# Mutating a minibinder against a putative acyl carrier protein

The target is a putative acyl carrier protein from Parvularculaceae.

Target sequence: MNSADIDRAVVGILERFTDDWGVDHQITPDSQIVADLEFESIDVIQLVVAIEQHFGIRNMGFDELLMKDGKYVDDLTVRQIADFINKKINGA

The starting binder has 78 residues: SFDFILFLLKRRHPDLIDEAKAAGNTDLVAEQEAVFAEYLGKWDRLEATGQLSNDSVFDLVSGYRVAVKSIIRKLKAQ

In silico complex, binder last:
Amino acid sequence: MNSADIDRAVVGILERFTDDWGVDHQITPDSQIVADLEFESIDVIQLVVAIEQHFGIRNMGFDELLMKDGKYVDDLTVRQIADFINKKINGA
Amino acid sequence: SFDFILFLLKRRHPDLIDEAKAAGNTDLVAEQEAVFAEYLGKWDRLEATGQLSNDSVFDLVSGYRVAVKSIIRKLKAQ
């Protein structure tokens, strides 16, 4: 699966969340899920399980993405999420 | 593995309890405790019967999220 396919999948998953919320934000690679898309911590958990369900993969190691130095990151961009998935699927 | 998903759920629960306590809302403390116990019980049953899967975990987390969003909305309304 190439990088463009992964980007489209991530945007599609995020659009399913935001469509129900009425968030009027065009999702781009620079979009921040908390600041721009108004995700709360529980939404991040559901995002993780939605990604694993979509790709059919268990244990993608989302602790690597979500935590730095034993603490939760404050926010993530679409780019960061997509690059993480690409690394786990393709080994890059 | 689903162990990290469970870890996130268990980690978020005390944060919601602390927020409700800081707001002085003992009803929301009780509500979060009941919701978490219900959904942890559902998780334990799925695990015990070998039914943990991407689909069943997605469904469980989706239901838990709906219940938790209600609590968060009440906390923000204070």

The binder's first and third helices face a site built around the target's helical stretch from S41 to Q53. Here the nonpolar I42, I45, V48 and V49 lie among polar and charged residues, with F62, L66 and Y72 nearby.

All structures and changes in binding here come from computation, not experiment. Each round mutates the template, meaning the best binder so far.

## Round 1: F58L

Binder F58, in helix 3, rests against target V49, A50 and Q53. Is binding to the target preserved, improved, or reduced following F58L?

Prediction: Greatly reduced. The variant has no reliable docked structure. Leucine is hydrophobic too, so the ring's size or flat shape probably matters.

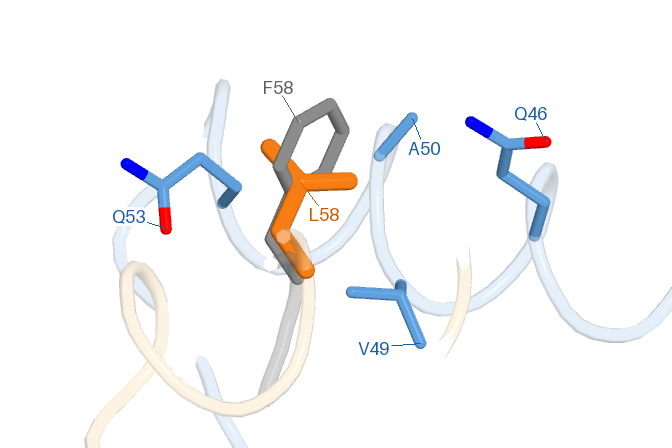
F58L beside target Q46, V49, A50 and Q53, with the old side chain gray, the new one orange and target residues blue. Each close-up shows one of several predicted models, with close polar atoms joined by dashes; the text counts only contacts that most of the models share.

## Round 2: Y64F/R65Y

In helix 3, binder Y64 touches target I42, while R65 contacts target W21, I42 and Q46 and forms a salt bridge with D43. Give a verdict on Y64F/R65Y: tighter, looser, or same binding?

Prediction: About the same, so the template stays. F64 still meets target I42. Y65 loses target W21 but keeps I42 and Q46 and hydrogen-bonds to D43, perhaps standing in for the salt bridge. Elsewhere, binder R12 loses its hydrogen bond to target S41.

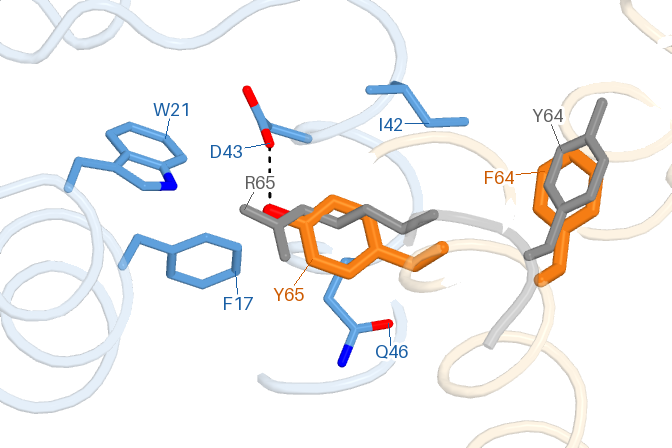
Y64F/R65Y with target F17, W21, I42, D43 and Q46.

## Round 3: K76Y

Binder K76, near the end of helix 3, forms a salt bridge with target E40. Is the K76Y variant an improvement over the template for binding the target?

Prediction: No, it's a big step backward. No dependable pose emerges. Tyrosine cannot balance the glutamate's charge, which may account for the loss.

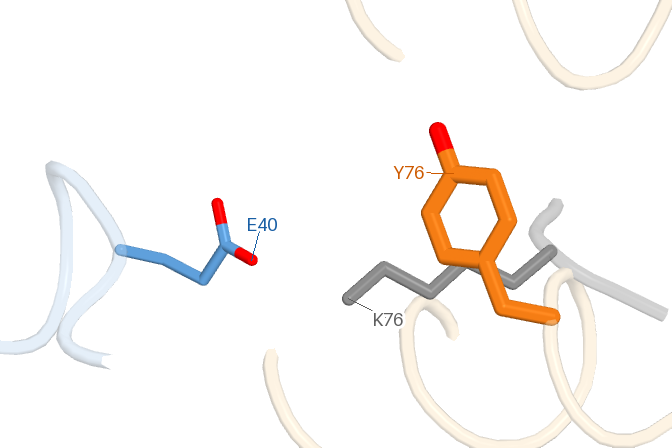
K76Y with target E40.

## Round 4: N54Y

Binder N54, in helix 3, touches target E52 and Q53 and hydrogen-bonds to the E52 backbone. Does N54Y preserve, improve, or reduce binding?

Prediction: It reduces binding sharply. The binder's placement becomes uncertain, possibly because a large, rigid ring fits poorly where the target's helix turns into a loop.

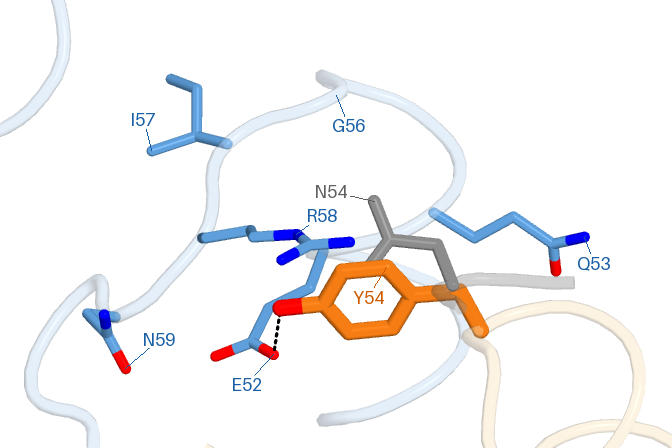
N54Y with target E52, Q53 and G56 through N59.

## Round 5: F58H

Histidine replaces the binder phenylalanine that covers target V49, A50 and Q53. Give a verdict on F58H: tighter, looser, or same binding?

Prediction: Looser. H58 keeps target V49 and hydrogen-bonds to Q53, but loses A50. The smaller, more polar ring likely covers this patch less well, and the new bond does not appear to compensate.

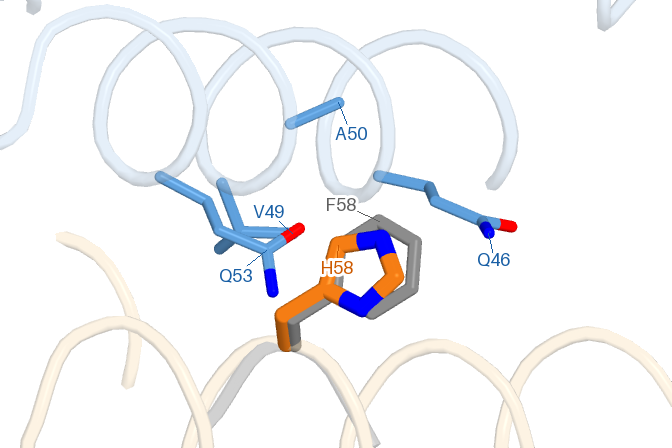
F58H with target Q46, V49, A50 and Q53.

## Round 6: L9K

Binder L9, in helix 1, leans on target I45. Does L9K improve on the template for binding?

Prediction: No, it's a step backward. K9 finds no lasting partner, binder I5 loses target V48 and V49, and binder F4 loses target D63. Although binder S1 gains a hydrogen bond to target E52, a charge beside the nonpolar patch seems to unsettle helix 1.

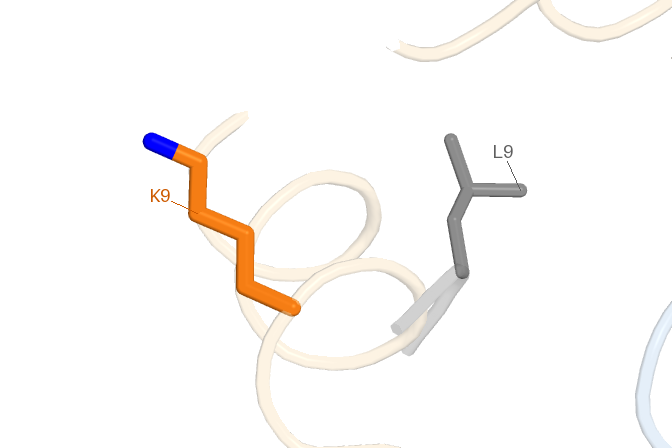
L9K, with the old binder laid onto the new pose and no target residue close enough to draw.

## Round 7: S1E

Binder S1, at the chain's tip, hydrogen-bonds through its backbone to target N59. Is binding preserved, improved, or reduced following S1E?

Prediction: Preserved, and the template is unchanged. E1 instead forms a salt bridge with target R58, while binder H13 replaces R12 as the partner of target S41. An ion pair on a presumably mobile, exposed terminus may be worth little.

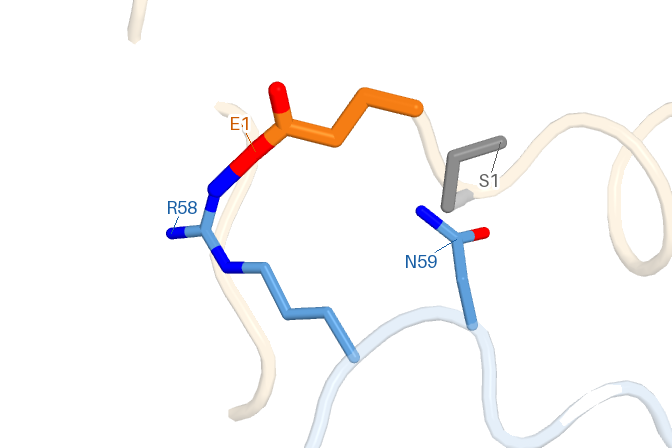
S1E with target R58 and N59.

## Round 8: V68T

Binder V68, in helix 3, touches target I42. What is the verdict on V68T: tighter, looser, or same binding?

Prediction: Much the same, so V68 stays. The similarly shaped but more polar threonine makes no persistent contact. Binder Y64, R65 and K69 also surround target I42, which may make this contact dispensable.

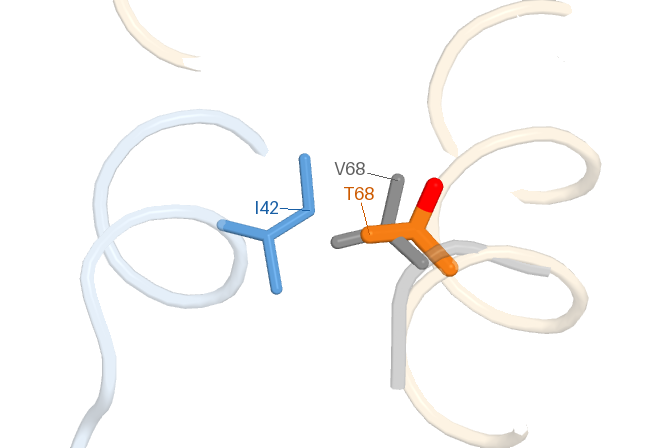
V68T with target I42.

## Round 9: S1N/I5L

Binder S1 bonds to target N59, and I5, in helix 1, sits against target V48 and V49. Is S1N/I5L an improvement over the template for binding?

Prediction: No, it's far worse. The complex cannot be modelled with confidence. Since position 1 tolerates glutamate, the altered branching at position 5 is the likelier cause, but neither mutation is tested alone.

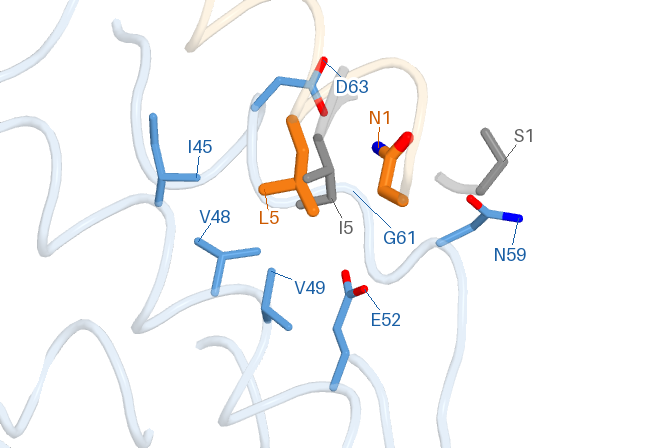
S1N/I5L with target I45, V48, V49, E52, N59, G61 and D63.

## Round 10: K69F/I72L

In helix 3, binder K69 forms salt bridges with target E40 and D43 and touches I42, while binder I72 only grazes target E40. Is binding preserved, improved, or reduced following K69F/I72L?

Prediction: Strongly reduced. No trustworthy pose remains. Replacing a positive charge with a nonpolar ring beside these acids is a plausible cause, though I72L may contribute.

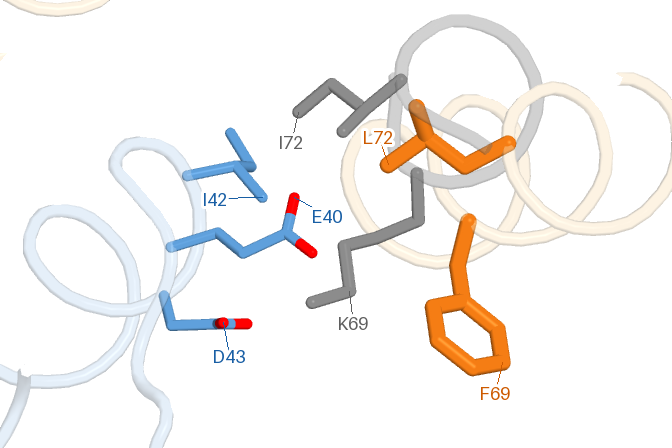
K69F/I72L with target E40, I42 and D43.

## Round 11: F7R

Binder F7, in helix 1, just brushes target Y72. Give a verdict on F7R: tighter, looser, or same binding?

Prediction: About the same, and the mutation is not kept. R7 has no stable contact with the target, suggesting that the phenylalanine contributes little.

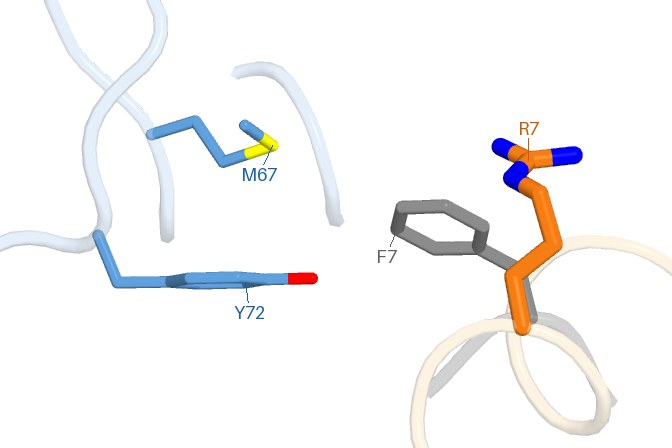
F7R with target M67 and Y72.

## Round 12: F7Y

This mutation adds a hydroxyl to the same binder ring at the fringe of target Y72. Is F7Y an improvement over the template for binding?

Prediction: No, it's on par. Y7 only skims target M67 and Y72, probably too lightly to matter. As with F7R, binder R12 loses its bond to target S41 at no evident cost.

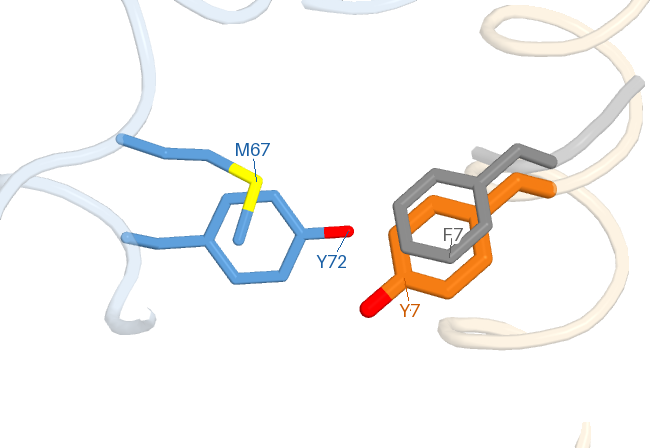
F7Y with target M67 and Y72.

## Round 13: F2Q/R12Q

Binder F2, in the opening loop, lies against target R58, and R12, in helix 1, hydrogen-bonds to target S41. Is binding preserved, improved, or reduced following F2Q/R12Q?

Prediction: Improved, and this variant becomes the template. Q2 hydrogen-bonds to target R58, and Q12 settles against target I45. Binder K69 shifts toward target D43, giving up its salt bridge with E40. A polar partner may suit the arginine, and a neutral side chain the edge of the nonpolar patch, but the two effects cannot be separated.

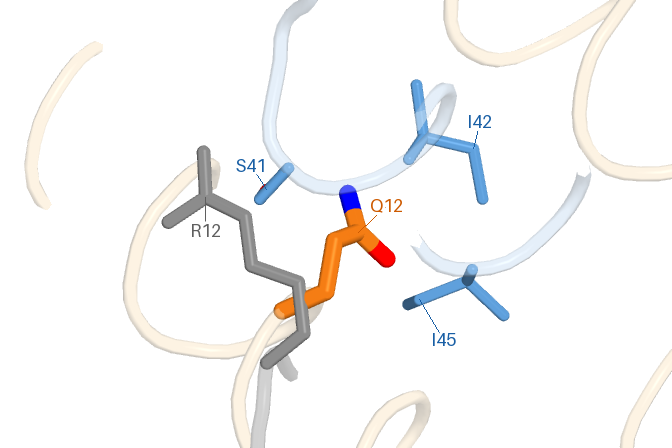
R12Q with target S41, I42 and I45.

## Round 14: F58Y

In the new template, binder F58 still covers target V49, A50 and Q53. Does F58Y give tighter, looser, or the same binding?

Prediction: The same, roughly, so F58 stays. Y58 keeps all these contacts. Unlike leucine and histidine, tyrosine retains the six-membered aromatic ring, which appears to be what this patch needs.

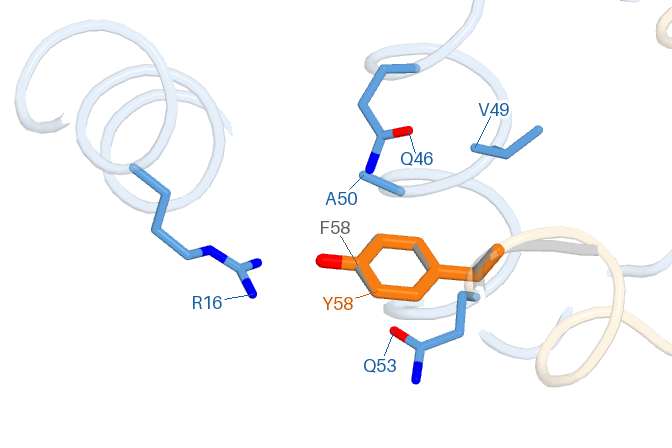
F58Y with target R16, Q46, V49, A50 and Q53.

## Round 15: L9S/F58I

Binder L9 meets target I45, and binder F58 meets target V49, A50 and Q53. Is L9S/F58I an improvement over the template for binding?

Prediction: No, it's a long step backward. The variant cannot be placed reliably. It removes both a hydrophobic leucine and the aromatic ring, and earlier rounds suggest that either loss could be responsible.

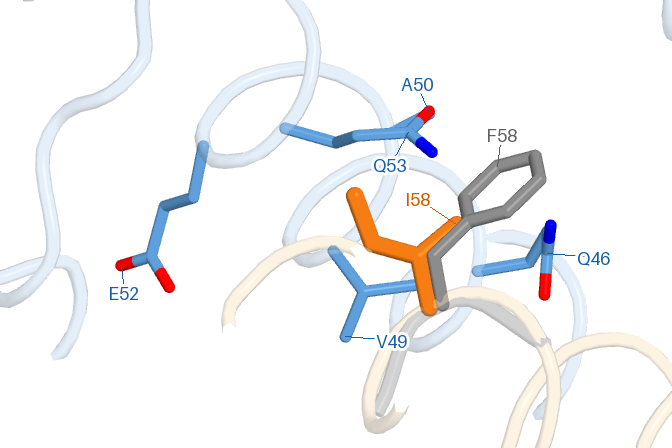
F58I, with the variant laid onto the earlier design's pose beside target Q46, V49, A50, E52 and Q53.

## Round 16: I5G/R65W

Binder I5 contacts target V48 and V49. Binder R65 now touches target F17, I42 and Q46 and pairs with D43. Is binding preserved, improved, or reduced following I5G/R65W?

Prediction: Heavily reduced. No convincing complex results. Glycine removes a hydrophobic side chain and tends to destabilize helices, while tryptophan adds bulk and drops the charge facing target D43. Either could be at fault.

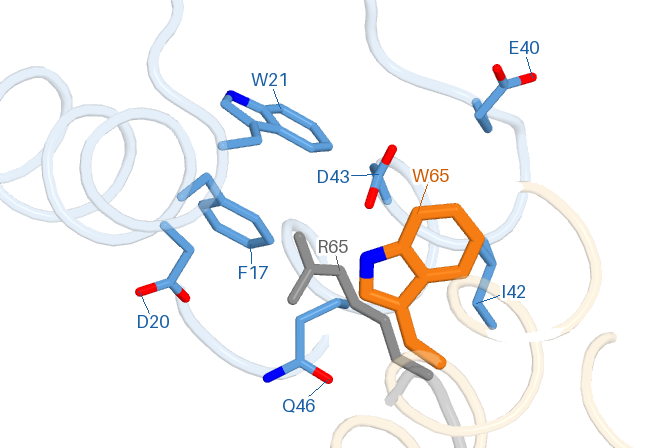
R65W, with the variant laid onto the earlier design's pose beside target F17, D20, W21, E40, I42, D43 and Q46.

## Round 17: N54L

Binder N54 now hydrogen-bonds to the backbone of target E52 and I57 and touches E52, Q53 and R58. Give a verdict on N54L: tighter, looser, or same binding?

Prediction: Tighter, and N54L joins the template. Leucine gives up the hydrogen bonds but nestles against target E52, Q53, G56, I57 and R58. Close to asparagine in size, it probably fills a niche too tight for tyrosine, and costs less to remove from water than an amide.

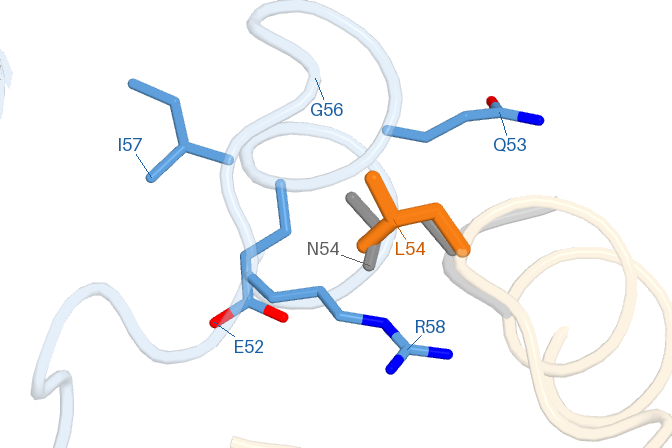
N54L with target E52, Q53, G56, I57 and R58.

## Round 18: F7I

In the current template, binder F7 rests on target M67. Is F7I an improvement over the template for binding?

Prediction: Yes, an improvement, and it is carried forward. I7 hardly reaches target Y72, so its own contacts do not explain the gain. Neighboring binder L8 newly meets target L66, hinting that a smaller side chain lets helix 1 seat more closely.

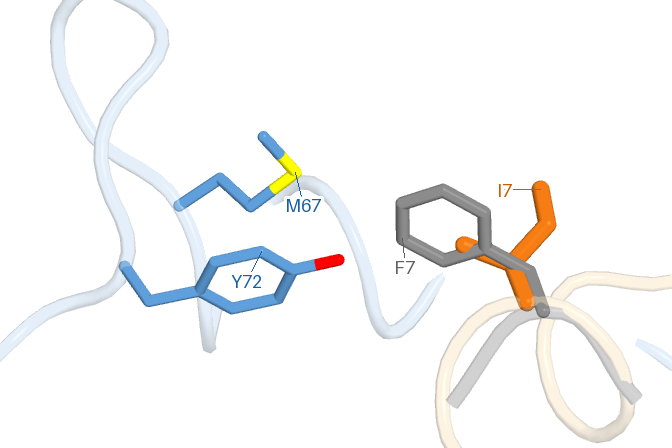
F7I with target M67 and Y72.

## The resulting design

The best design carries F2Q/F7I/R12Q/N54L. It is predicted to bind far better than the starting binder, with a confidently modelled interface.

Final sequence: SQDFILILLKRQHPDLIDEAKAAGNTDLVAEQEAVFAEYLGKWDRLEATGQLSLDSVFDLVSGYRVAVKSIIRKLKAQ

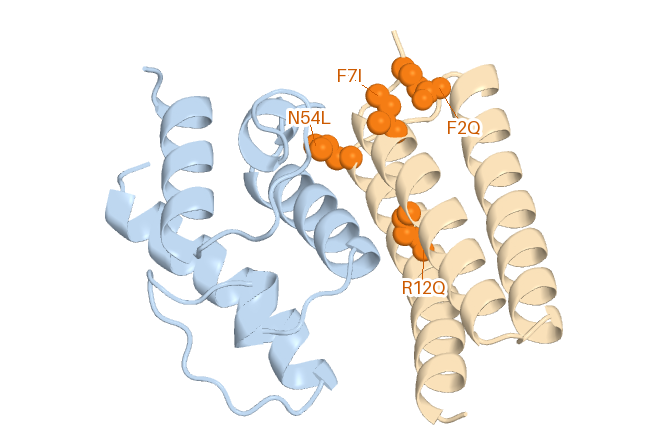
The final complex, with the target pale blue, the binder pale orange and side chains that differ from the start as orange spheres.

## What this target wants from a binder

The predictions favor a hydrophobic center. Binder I5, L8, L9 and V61 cover target I45, V48 and V49, while binder F4 reaches target F62, L66 and M67, although positions 4, 8 and 61 are never varied. Binder position 58 does best with phenylalanine or tyrosine over target V49, A50 and Q53. At binder position 54, leucine outperforms asparagine and tyrosine.

Opposite target E40 and D43, the predictions favor keeping binder K76 and probably K69. Binder R65 also pairs with target D43, though tyrosine is tolerated there alongside Y64F. At the margins, they favor isoleucine at binder position 7 and glutamines at 2 and 12, tested only together. Binder positions 1 and 68 accept the polar replacements tried singly.

The changes to avoid, by these predictions, are a charge at binder position 9, loss of the six-membered ring at 58, and tyrosine at 54 or 76. Replacing I5 is also suspect, though never tested alone. The new polar bonds from H58 and E1 bring no predicted gain, so fitting this target's nonpolar surfaces appears to be the better guide.